These two sequences begin a computational search for an antibody Fv against UPF0235 protein A3J41_02110, a bacterial protein.

Target: MALIIDLKVVTQSGKSMLVLDKSGMLKCFVKAAPEDGKANREVIQIIADCCKISKKQVEIIQGLTSRKKRLVIETEMNYEQLLCKLNGGVQKKIF

Starting design, heavy and light chains: VH: EVQLVESGGGLVQPGGSLRLSCAASGFTDDYSETHWVRKAPGKGLEWVARILPALGATRYADSVKGRFTISADTSKNTAYLQMNSLRAEDTAVYYCSREEDTWETENYYWGQGTLVTVSS VL: DIQMTQSPSSLSASVGDRVTITCRASQDIGDGLAWYQEKPGKAPKLLIYSATSLQSGVPSRFSGSRSGTDFTLTISSLQPEDFATYYCQQDYDASWTFGQGTKVEIK

Structure prediction before any mutation:
Amino acid sequence: MALIIDLKVVTQSGKSMLVLDKSGMLKCFVKAAPEDGKANREVIQIIADCCKISKKQVEIIQGLTSRKKRLVIETEMNYEQLLCKLNGGVQKKIF
Amino acid sequence: EVQLVESGGGLVQPGGSLRLSCAASGFTDDYSETHWVRKAPGKGLEWVARILPALGATRYADSVKGRFTISADTSKNTAYLQMNSLRAEDTAVYYCSREEDTWETENYYWGQGTLVTVSS
Amino acid sequence: DIQMTQSPSSLSASVGDRVTITCRASQDIGDGLAWYQEKPGKAPKLLIYSATSLQSGVPSRFSGSRSGTDFTLTISSLQPEDFATYYCQQDYDASWTFGQGTKVEIK
Repeated sequence: MALIIDLKVVTQSGKSMLVLDKSGMLKCFVKAAPEDGKANREVIQIIADCCKISKKQVEIIQGLTSRKKRLVIETEMNYEQLLCKLNGGVQKKIF
Repeated sequence: EVQLVESGGGLVQPGGSLRLSCAASGFTDDYSETHWVRKAPGKGLEWVARILPALGATRYADSVKGRFTISADTSKNTAYLQMNSLRAEDTAVYYCSREEDTWETENYYWGQGTLVTVSS
Repeated sequence: DIQMTQSPSSLSASVGDRVTITCRASQDIGDGLAWYQEKPGKAPKLLIYSATSLQSGVPSRFSGSRSGTDFTLTISSLQPEDFATYYCQQDYDASWTFGQGTKVEIK
């Protein structure tokens, strides 16, 4: 089972968190600087933790050097279930 | 319509202080970043500071660290630049720039700038 | 600190000429490069983002390209309104840096 998501990475933010912005964009805030794959590793860790899966089950498939990235996640969750976890179980309208 | 309006510029003596404001309207994004950029007479563009208003995280150019403080009031959709211990080299037009992008575009909107003159 | 080395500092060209401006990053910045146009008394105007993507409303005579850490802005056929100063800017790091600018004079 694979879930594909798009997100924007915001580096050097002082926090490690994934949010859904009011614009409908997923934003991943990382503490890391962008270089040496540090931000990418933190993004993968945040997604893995959110989904309660191994980092091996999360892959950046587009945008390795871009702030806007596409990820593949090996999970049984759908997108709505992922969004529920972000809001402490409160589902937001996304359509 | 998206708009950024800078204000608070003026004439100040060396060692003085000034507070700039960047009022934003028409933005739908809560997690935008806001930057200050300046252009001194006869010089190029120089980045000054960034804030993530919802998070409070800040960064500064080395040339202004310890003298300038960027802040935000999210309830007023406004960012601020407190400038202390001003020097002649801080004379510039100060612009704020704020992000609002879509998956298809990246948009940094710019205000028209506010002039700061540091002169005795 | 990421340094952006822009060249030339100025150039003169005729209407209709192909103009190229280059910018080199001091380290790998991926596609985190933008090009801006600045005219006297006006705010900077975004032309190109993500190294190669044309901003909405910008004429198609403007284009960007990337080869490693070398970036190029091209104006395929210079117009009278293109008299301006052009800057590259990295947004790869949260601490932005700009190139020193290229003044384009039409003559």

Everything below, from contacts to rankings, is a structure prediction model's opinion of the interface; nothing was measured in a laboratory. Residues are numbered sequentially along each chain.

The site on the target combines strands and loops. V10, M17, V19, M25 and F29 offer greasy surface, while K8, K15, K22, K27, R67 and K68 surround it with positive charge. D21 and E35 add two negative spots. In the starting model, heavy L52 and L55 lay against the greasy patch, heavy W103 covered D6, L7, M25 and K68, and heavy E99 and D101 formed salt bridges with K8. The light chain reached P34, E35 and Q12. Each variant below changed the template, meaning the best design so far.

## Trial 1: heavy 57 and light 91

The substitutions were heavy A57->G, in CDR-H2, and light D91->Y, in CDR-L3. The variant was superior to the starting design by the score and became the new template, carrying both forward.

Heavy A57 had rested on the target's S13; glycine, with no side chain, left only slight contact with Q12, S13 and G14. Light D91 had been at the fringe of R67, and the tyrosine lay against it. Elsewhere, heavy E99 and D101 gained salt bridges to R67. The new tyrosine contact may have helped, but the two changes came together and the credit can't be divided.

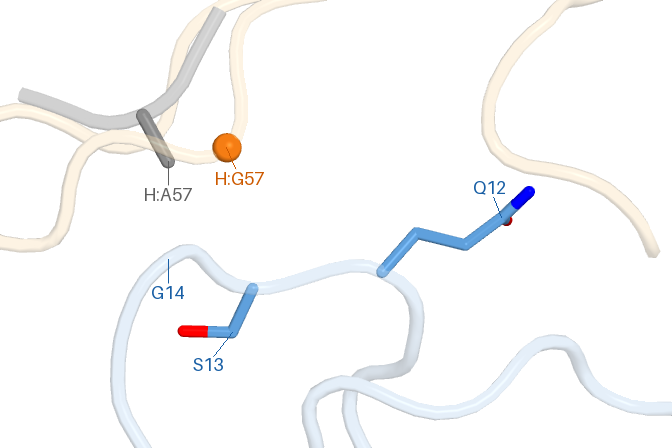
Heavy A57->G, with the old side chain in gray, the new residue in orange and the target's Q12, S13 and G14 in blue. Only one of the repeated predictions is pictured each time, with dashes for its possible hydrogen bonds; the description keeps to bonds found in a majority of the models.

## Trial 2: heavy 55, heavy 99 and light 94

This variant combined heavy L55->I, heavy E99->P and light A94->D. It was far inferior to the template by the score, and none of the three was kept.

In the template, heavy L55 packed against the target's K15, M17 and F29, heavy E99 made salt bridges with K8 and R67, and light A94 sat on Q12, with a hydrogen bond from its backbone. The variant gave no binding pose clear enough to show what replaced these contacts. One likely cost is the charge at heavy 99: proline can't form a salt bridge with K8 or R67. The shares of the other two remain unknown.

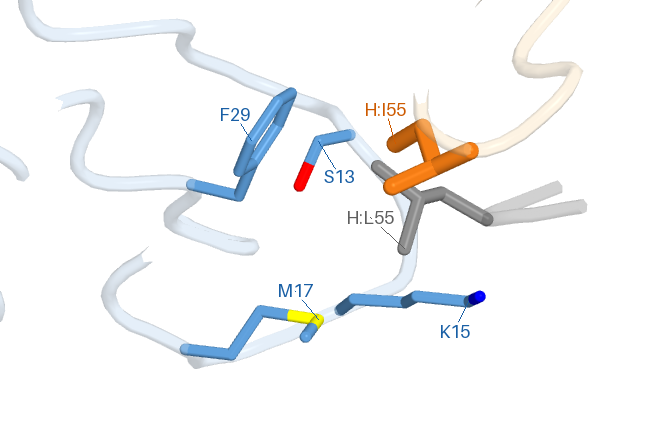
Heavy L55->I, shown with the target's S13, K15, M17 and F29.

## Trial 3: heavy 56 and heavy 106

Here heavy G56->L, in CDR-H2, joined heavy E106->Q, in CDR-H3. The variant was predicted to bind much more weakly, so the template stood.

Heavy G56 had only grazed the target's G14, whereas heavy E106 lay along K68 and formed salt bridges with both R67 and K68. Glutamine is close to glutamate in size but carries no charge, which may have weakened the hold on this basic pair. Leucine also put bulk where there had been none. With no trustworthy pose, the model doesn't say which change mattered more.

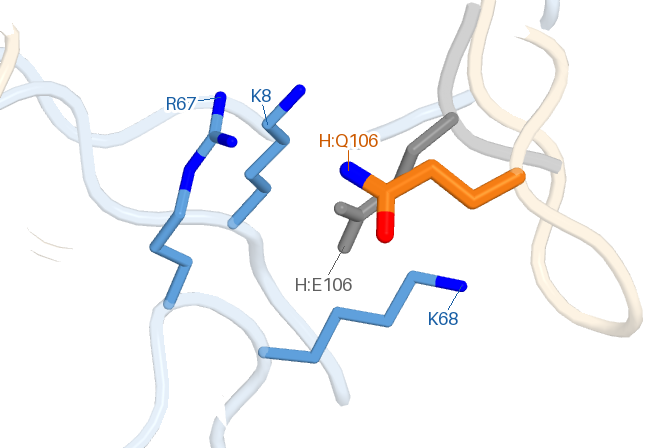
Heavy E106->Q, shown with the target's K8, R67 and K68.

## Trial 4: heavy 50, heavy 52 and light 92

Three substitutions arrived together: heavy R50->H and L52->F, both in CDR-H2, and light Y92->V, in CDR-L3. By the score the result was far inferior, and the template was unchanged.

Heavy R50's side chain had hydrogen-bonded to the backbone of the target's T11 and Q12. Heavy L52 had packed on V10, S13 and F29. Light Y92 had covered P34 and hydrogen-bonded to its backbone. Again the variant's pose was too uncertain to read. Valine's side chain can't make a hydrogen bond, so that link to P34 was probably lost, but this explains at most part of a large drop.

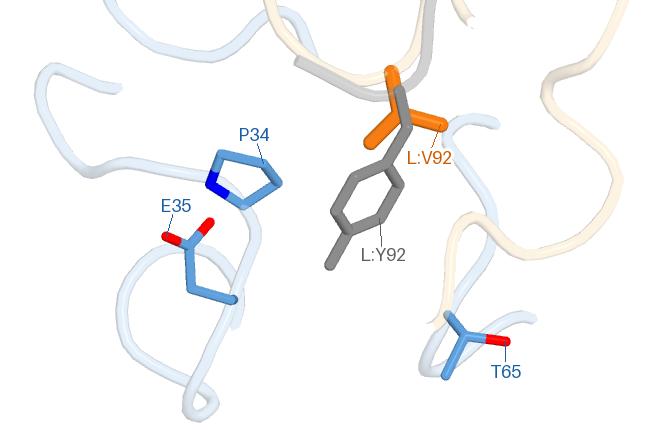
Light Y92->V, with the variant laid onto the earlier design's pose, beside the target's P34, E35 and T65.

## Trial 5: heavy 30, heavy 57 and heavy 59

The variant carried heavy D30->F, G57->D and R59->K. It was predicted to bind far more weakly than the template, and all three were dropped.

Heavy D30, in CDR-H1, had paired with the target's K22 in a salt bridge; its phenylalanine replacement packed on F95 instead. Heavy D57 gained hydrogen bonds to S13 and to the backbone of G14, while heavy K59 kept only a trace of arginine's packing on Q12. Losing the negative charge opposite K22 may have hurt. The new bonds at heavy 57 evidently didn't rescue the whole, although the trial can't judge that aspartate alone.

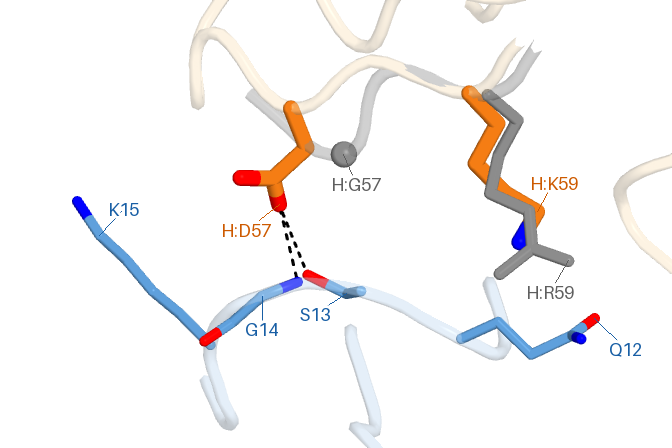
Heavy G57->D and R59->K, with the old binder laid onto the new pose, near the target's Q12, S13, G14 and K15.

## Trial 6: heavy 28, 34 and 52

Heavy T28->S and T34->M, in CDR-H1, were combined with heavy L52->I, in CDR-H2. This variant was predicted to bind more tightly than the template, and all three substitutions were carried forward.

Heavy I52 kept leucine's contacts with the target's V10, S13 and F29. Heavy S28 gained a backbone-to-backbone hydrogen bond with S23, and M34, like the threonine before it, had no steady contact with the target. Heavy E33 now packed on V10, but R50 lost its bond to T11 and L55 its backbone bond to G14. The contacts moved in both directions and don't single out a cause; they do suggest that isoleucine suits this greasy spot.

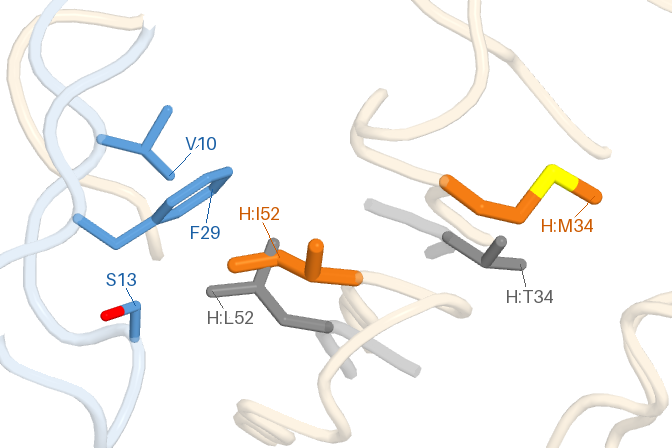
Heavy L52->I and T34->M, with the target's V10, S13 and F29.

## Trial 7: heavy 52 and heavy 101

The next pair was heavy I52->V and, in CDR-H3, heavy D101->N. The score placed the variant level with the template, which was retained.

Valine, one carbon smaller than isoleucine, only lightly touched the target's V10 and F29. Heavy D101 had made salt bridges with K8 and R67; the uncharged asparagine instead hydrogen-bonded to D21, S23 and K27. Heavy T102 and T105 lost their backbone bonds to K68, while heavy E33 gained a salt bridge with R67. Perhaps the new polar contacts offset the losses, but the pair can't show whether either substitution is neutral by itself.

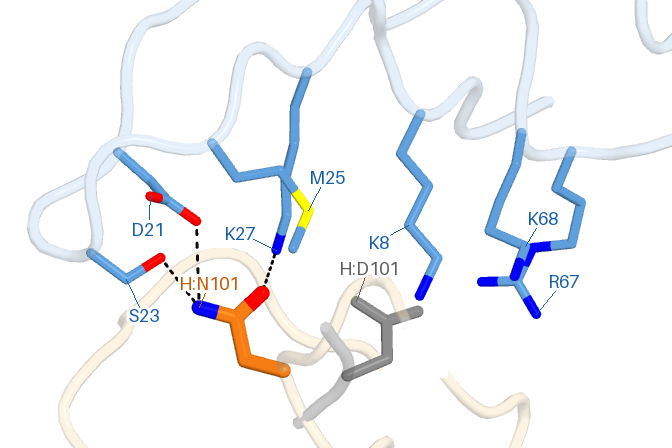
Heavy D101->N, surrounded by the target's K8, D21, S23, M25, K27, R67 and K68.

## Trial 8: heavy 29

This was a single substitution, heavy D29->F in CDR-H1. The variant was superior by the score and became the template, so F29 joined the heavy chain.

Heavy D29 had sat near the target's D21, negative beside negative. The new phenylalanine made no steady contact with the target at all, so the likeliest benefit is the removal of that repulsion rather than any new grip. The surroundings shifted too: heavy E33 gained a salt bridge with R67 and R50 recovered its bond to the backbone of T11, though D101 now stood close to D21 and lost its salt bridge with K8.

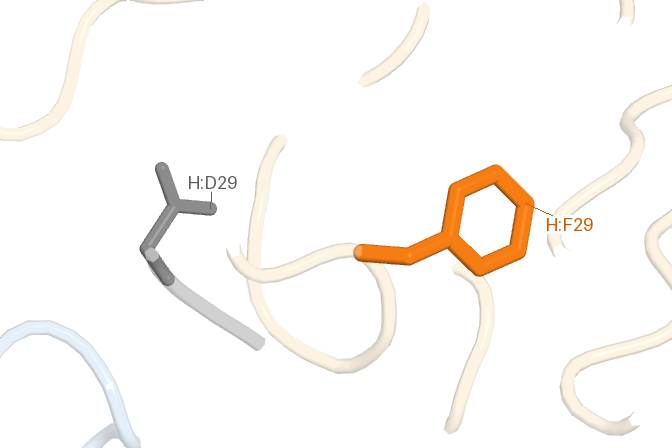
Heavy D29->F, with the old binder laid onto the new pose; no target residue is close enough to be drawn.

## Trial 9: heavy 52 and light 27

Heavy I52->F was tested with light Q27->K, in CDR-L1. The variant was predicted to bind much more weakly, and neither substitution was kept.

Heavy F52 still packed on the target's V10 and F29 but lost S13. Nearby, heavy E33 let go of V10 and L55 let go of K15. Light 27 merely brushed E35 both before and after. A plausible reading is that phenylalanine is too bulky for a spot that held leucine and isoleucine well, though the lysine came along with it.

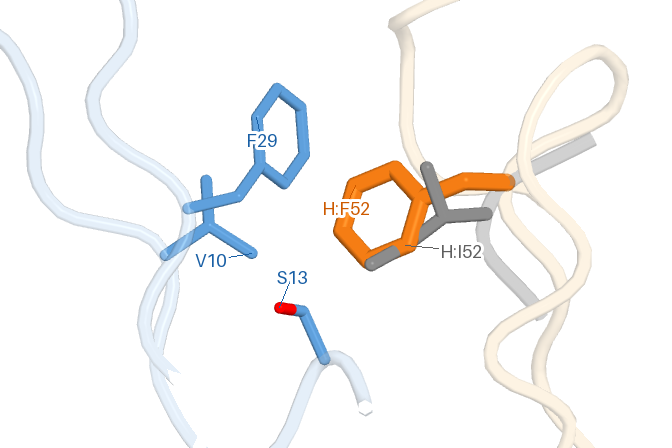
Heavy I52->F, with the target's V10, S13 and F29.

## Trial 10: heavy 31, 50 and 59

The three substitutions were heavy Y31->R, R50->A and R59->N. By the score this variant was far inferior, leaving the template in place.

Heavy Y31, in CDR-H1, had packed on the target's V19 and F29, with its backbone bonded to K27. Heavy R50 had held the backbone of T11 and Q12, and R59 had covered Q12. The model offered no reliable pose for the variant. Arginine at heavy 31 would replace an aromatic ring with a positive charge near K27, a likely handicap, and alanine can't reproduce R50's side-chain hydrogen bonds. How the damage was shared is unresolved.

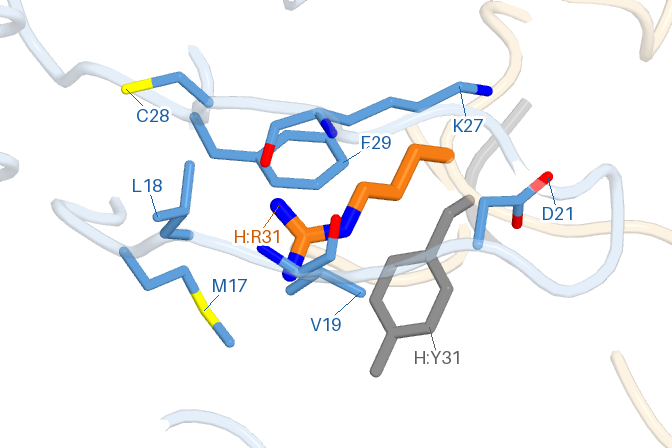
Heavy Y31->R, with the variant laid onto the earlier design's pose, near the target's M17, L18, V19, D21, K27, C28 and F29.

## Trial 11: heavy 108

Heavy Y108->M, in CDR-H3, was made alone. It came out about even with the template, which stayed as it was.

Tyrosine had hydrogen-bonded to the target's R67; methionine, unable to do so through its side chain, made no steady contact. Meanwhile heavy E99 swapped its salt bridge from K8 to R67, and D101 took up K8. Those charged contacts may have made up for the missing bond. On this evidence, the tyrosine's bond to R67 is not essential.

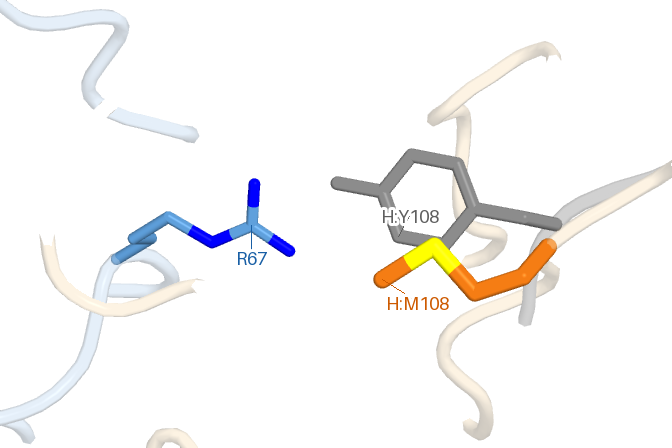
Heavy Y108->M, with the target's R67.

## Trial 12: heavy 32 and light 93

Heavy S32->R, in CDR-H1, was paired with light D93->L, in CDR-L3. The variant was predicted to bind more weakly than the template, and both were set aside.

Heavy S32 had hardly met the target. Arginine formed a salt bridge with D21 and a hydrogen bond with S23, but also brought its positive charge close to K27. Light D93 had stood near E35, like charge to like; leucine removed that clash and packed on P34. Against these gains, heavy R50 lost its bond to T11 and I52 its packing on V10. Repulsion from K27 may have contributed, but the contacts don't fully account for the result.

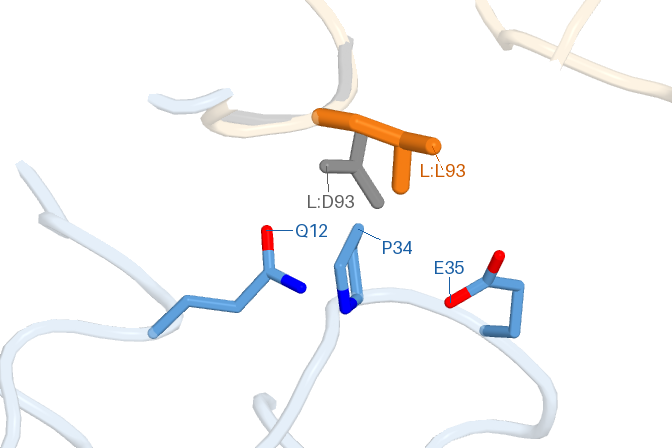
Light D93->L, with the target's Q12, P34 and E35.

## Trial 13: heavy 99

Only heavy E99->Y was changed. The variant was inferior to the template by the score, so glutamate remained.

Heavy E99 had formed a salt bridge with the target's K8, whereas tyrosine made only glancing contact with K8 and R67. The neighboring heavy E100 moved in, with salt bridges to K8 and K27 and packing on M25, but heavy D101 lost its salt bridge with K27 and W103 its contact with L7. The simplest inference is that a negative charge serves better than a neutral ring beside these basic residues.

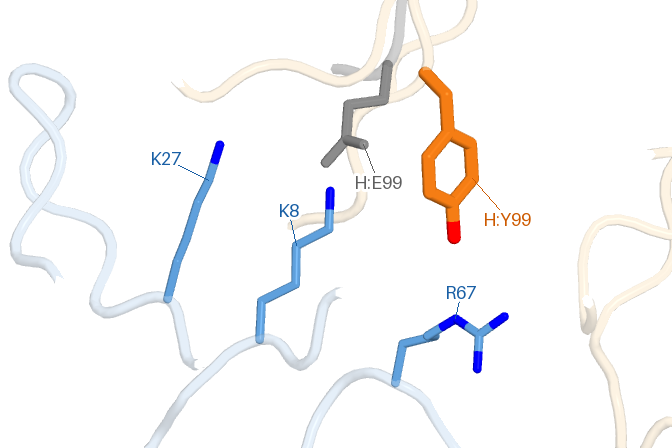
Heavy E99->Y, with the target's K8, K27 and R67.

## Trial 14: heavy 31

Heavy Y31->F, another lone substitution, removed just the tyrosine's hydroxyl. The score barely distinguished the variant from the template, and tyrosine was retained.

Phenylalanine packed on the target's V19 and F29 as tyrosine had, and the backbone bond to K27 persisted. The aromatic ring therefore seems to do the side chain's work here, with the hydroxyl adding little.

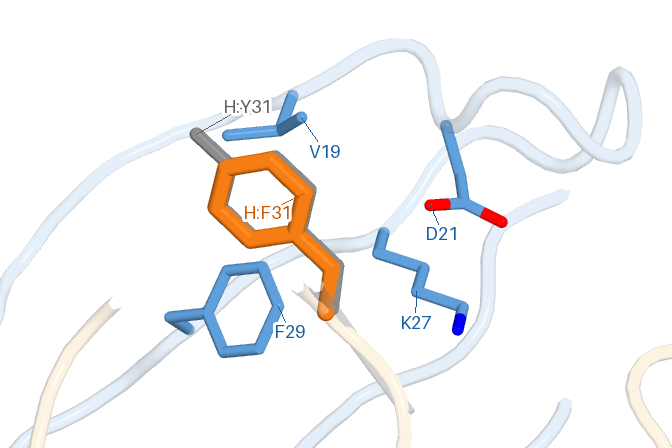
Heavy Y31->F, with the target's V19, D21, K27 and F29.

## Trial 15: heavy 31 and light 91

Heavy Y31->F appeared again, now with light Y91->D. This variant too was roughly equal to the template, and neither substitution was adopted.

Heavy F31 kept the same contacts as tyrosine. Light Y91 had packed on the target's R67, and aspartate met it with a salt bridge instead. Heavy E99 and E106 also gained salt bridges with R67, and D101 gained one with K8. R67 can plausibly be engaged by either an aromatic ring or a negative charge, which would fit the even result.

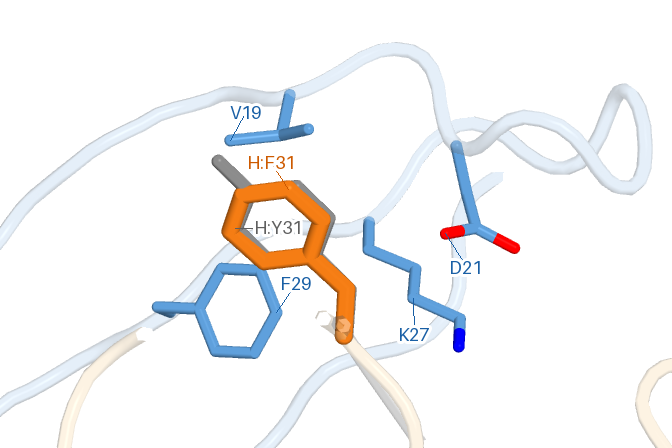
Heavy Y31->F in the paired variant, with the target's V19, D21, K27 and F29.

## The design that came out ahead

The overall best was the variant from Trial 8. It differs from the start by heavy T28->S, D29->F, T34->M, L52->I and A57->G, and light D91->Y. It was far superior to the starting design by the score, with a confidently predicted interface.

Final design, heavy and light chains: VH: EVQLVESGGGLVQPGGSLRLSCAASGFSFDYSEMHWVRKAPGKGLEWVARIIPALGGTRYADSVKGRFTISADTSKNTAYLQMNSLRAEDTAVYYCSREEDTWETENYYWGQGTLVTVSS VL: DIQMTQSPSSLSASVGDRVTITCRASQDIGDGLAWYQEKPGKAPKLLIYSATSLQSGVPSRFSGSRSGTDFTLTISSLQPEDFATYYCQQYYDASWTFGQGTKVEIK

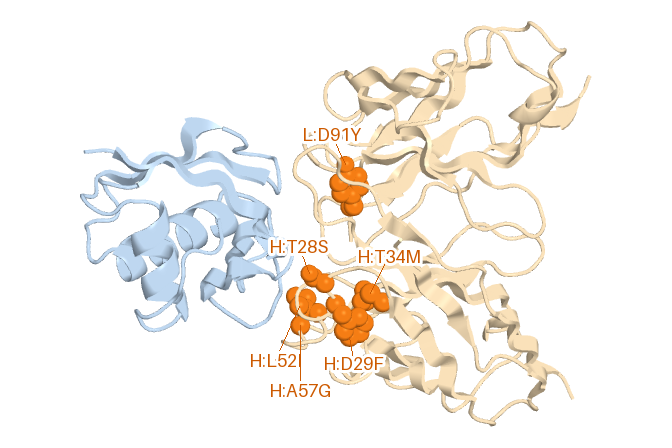
The whole final complex, with the target in pale blue, the binder in pale orange and the side chains that differ from the start as orange spheres.

## What this target wants from a binder

The predictions favor a greasy center with negative charge around it. At heavy 52, facing V10, S13 and F29, they favor a compact aliphatic side chain: leucine and isoleucine both served, valine held level in a pair, and phenylalanine appeared in two far weaker combinations. Heavy 31 wants an aromatic ring against V19 and F29, with or without the hydroxyl. Heavy L55 and W103 supply more packing, though W103 was never varied and L55 only in company.

Near K8, R67 and K68, acidic side chains look valuable. The clearest case is heavy E99, where tyrosine alone was worse. Heavy E106 probably belongs with it, though its one replacement came in a pair. Heavy 101 seems more forgiving, since asparagine was tolerated alongside another change. At light 91, tyrosine and aspartate both appear workable beside R67, and heavy Y108 looks replaceable.

Heavy R50, which holds the backbone of T11 and Q12, and light Y92, which holds P34, are sensible to keep, although their replacements were tested only in groups. The same caution applies to heavy R59 on Q12.

The predictions advise against a negative charge at heavy 29, near D21, and, more tentatively, a positive one near K27. They also warn against counting contacts: several variants gained new bonds and still scored worse.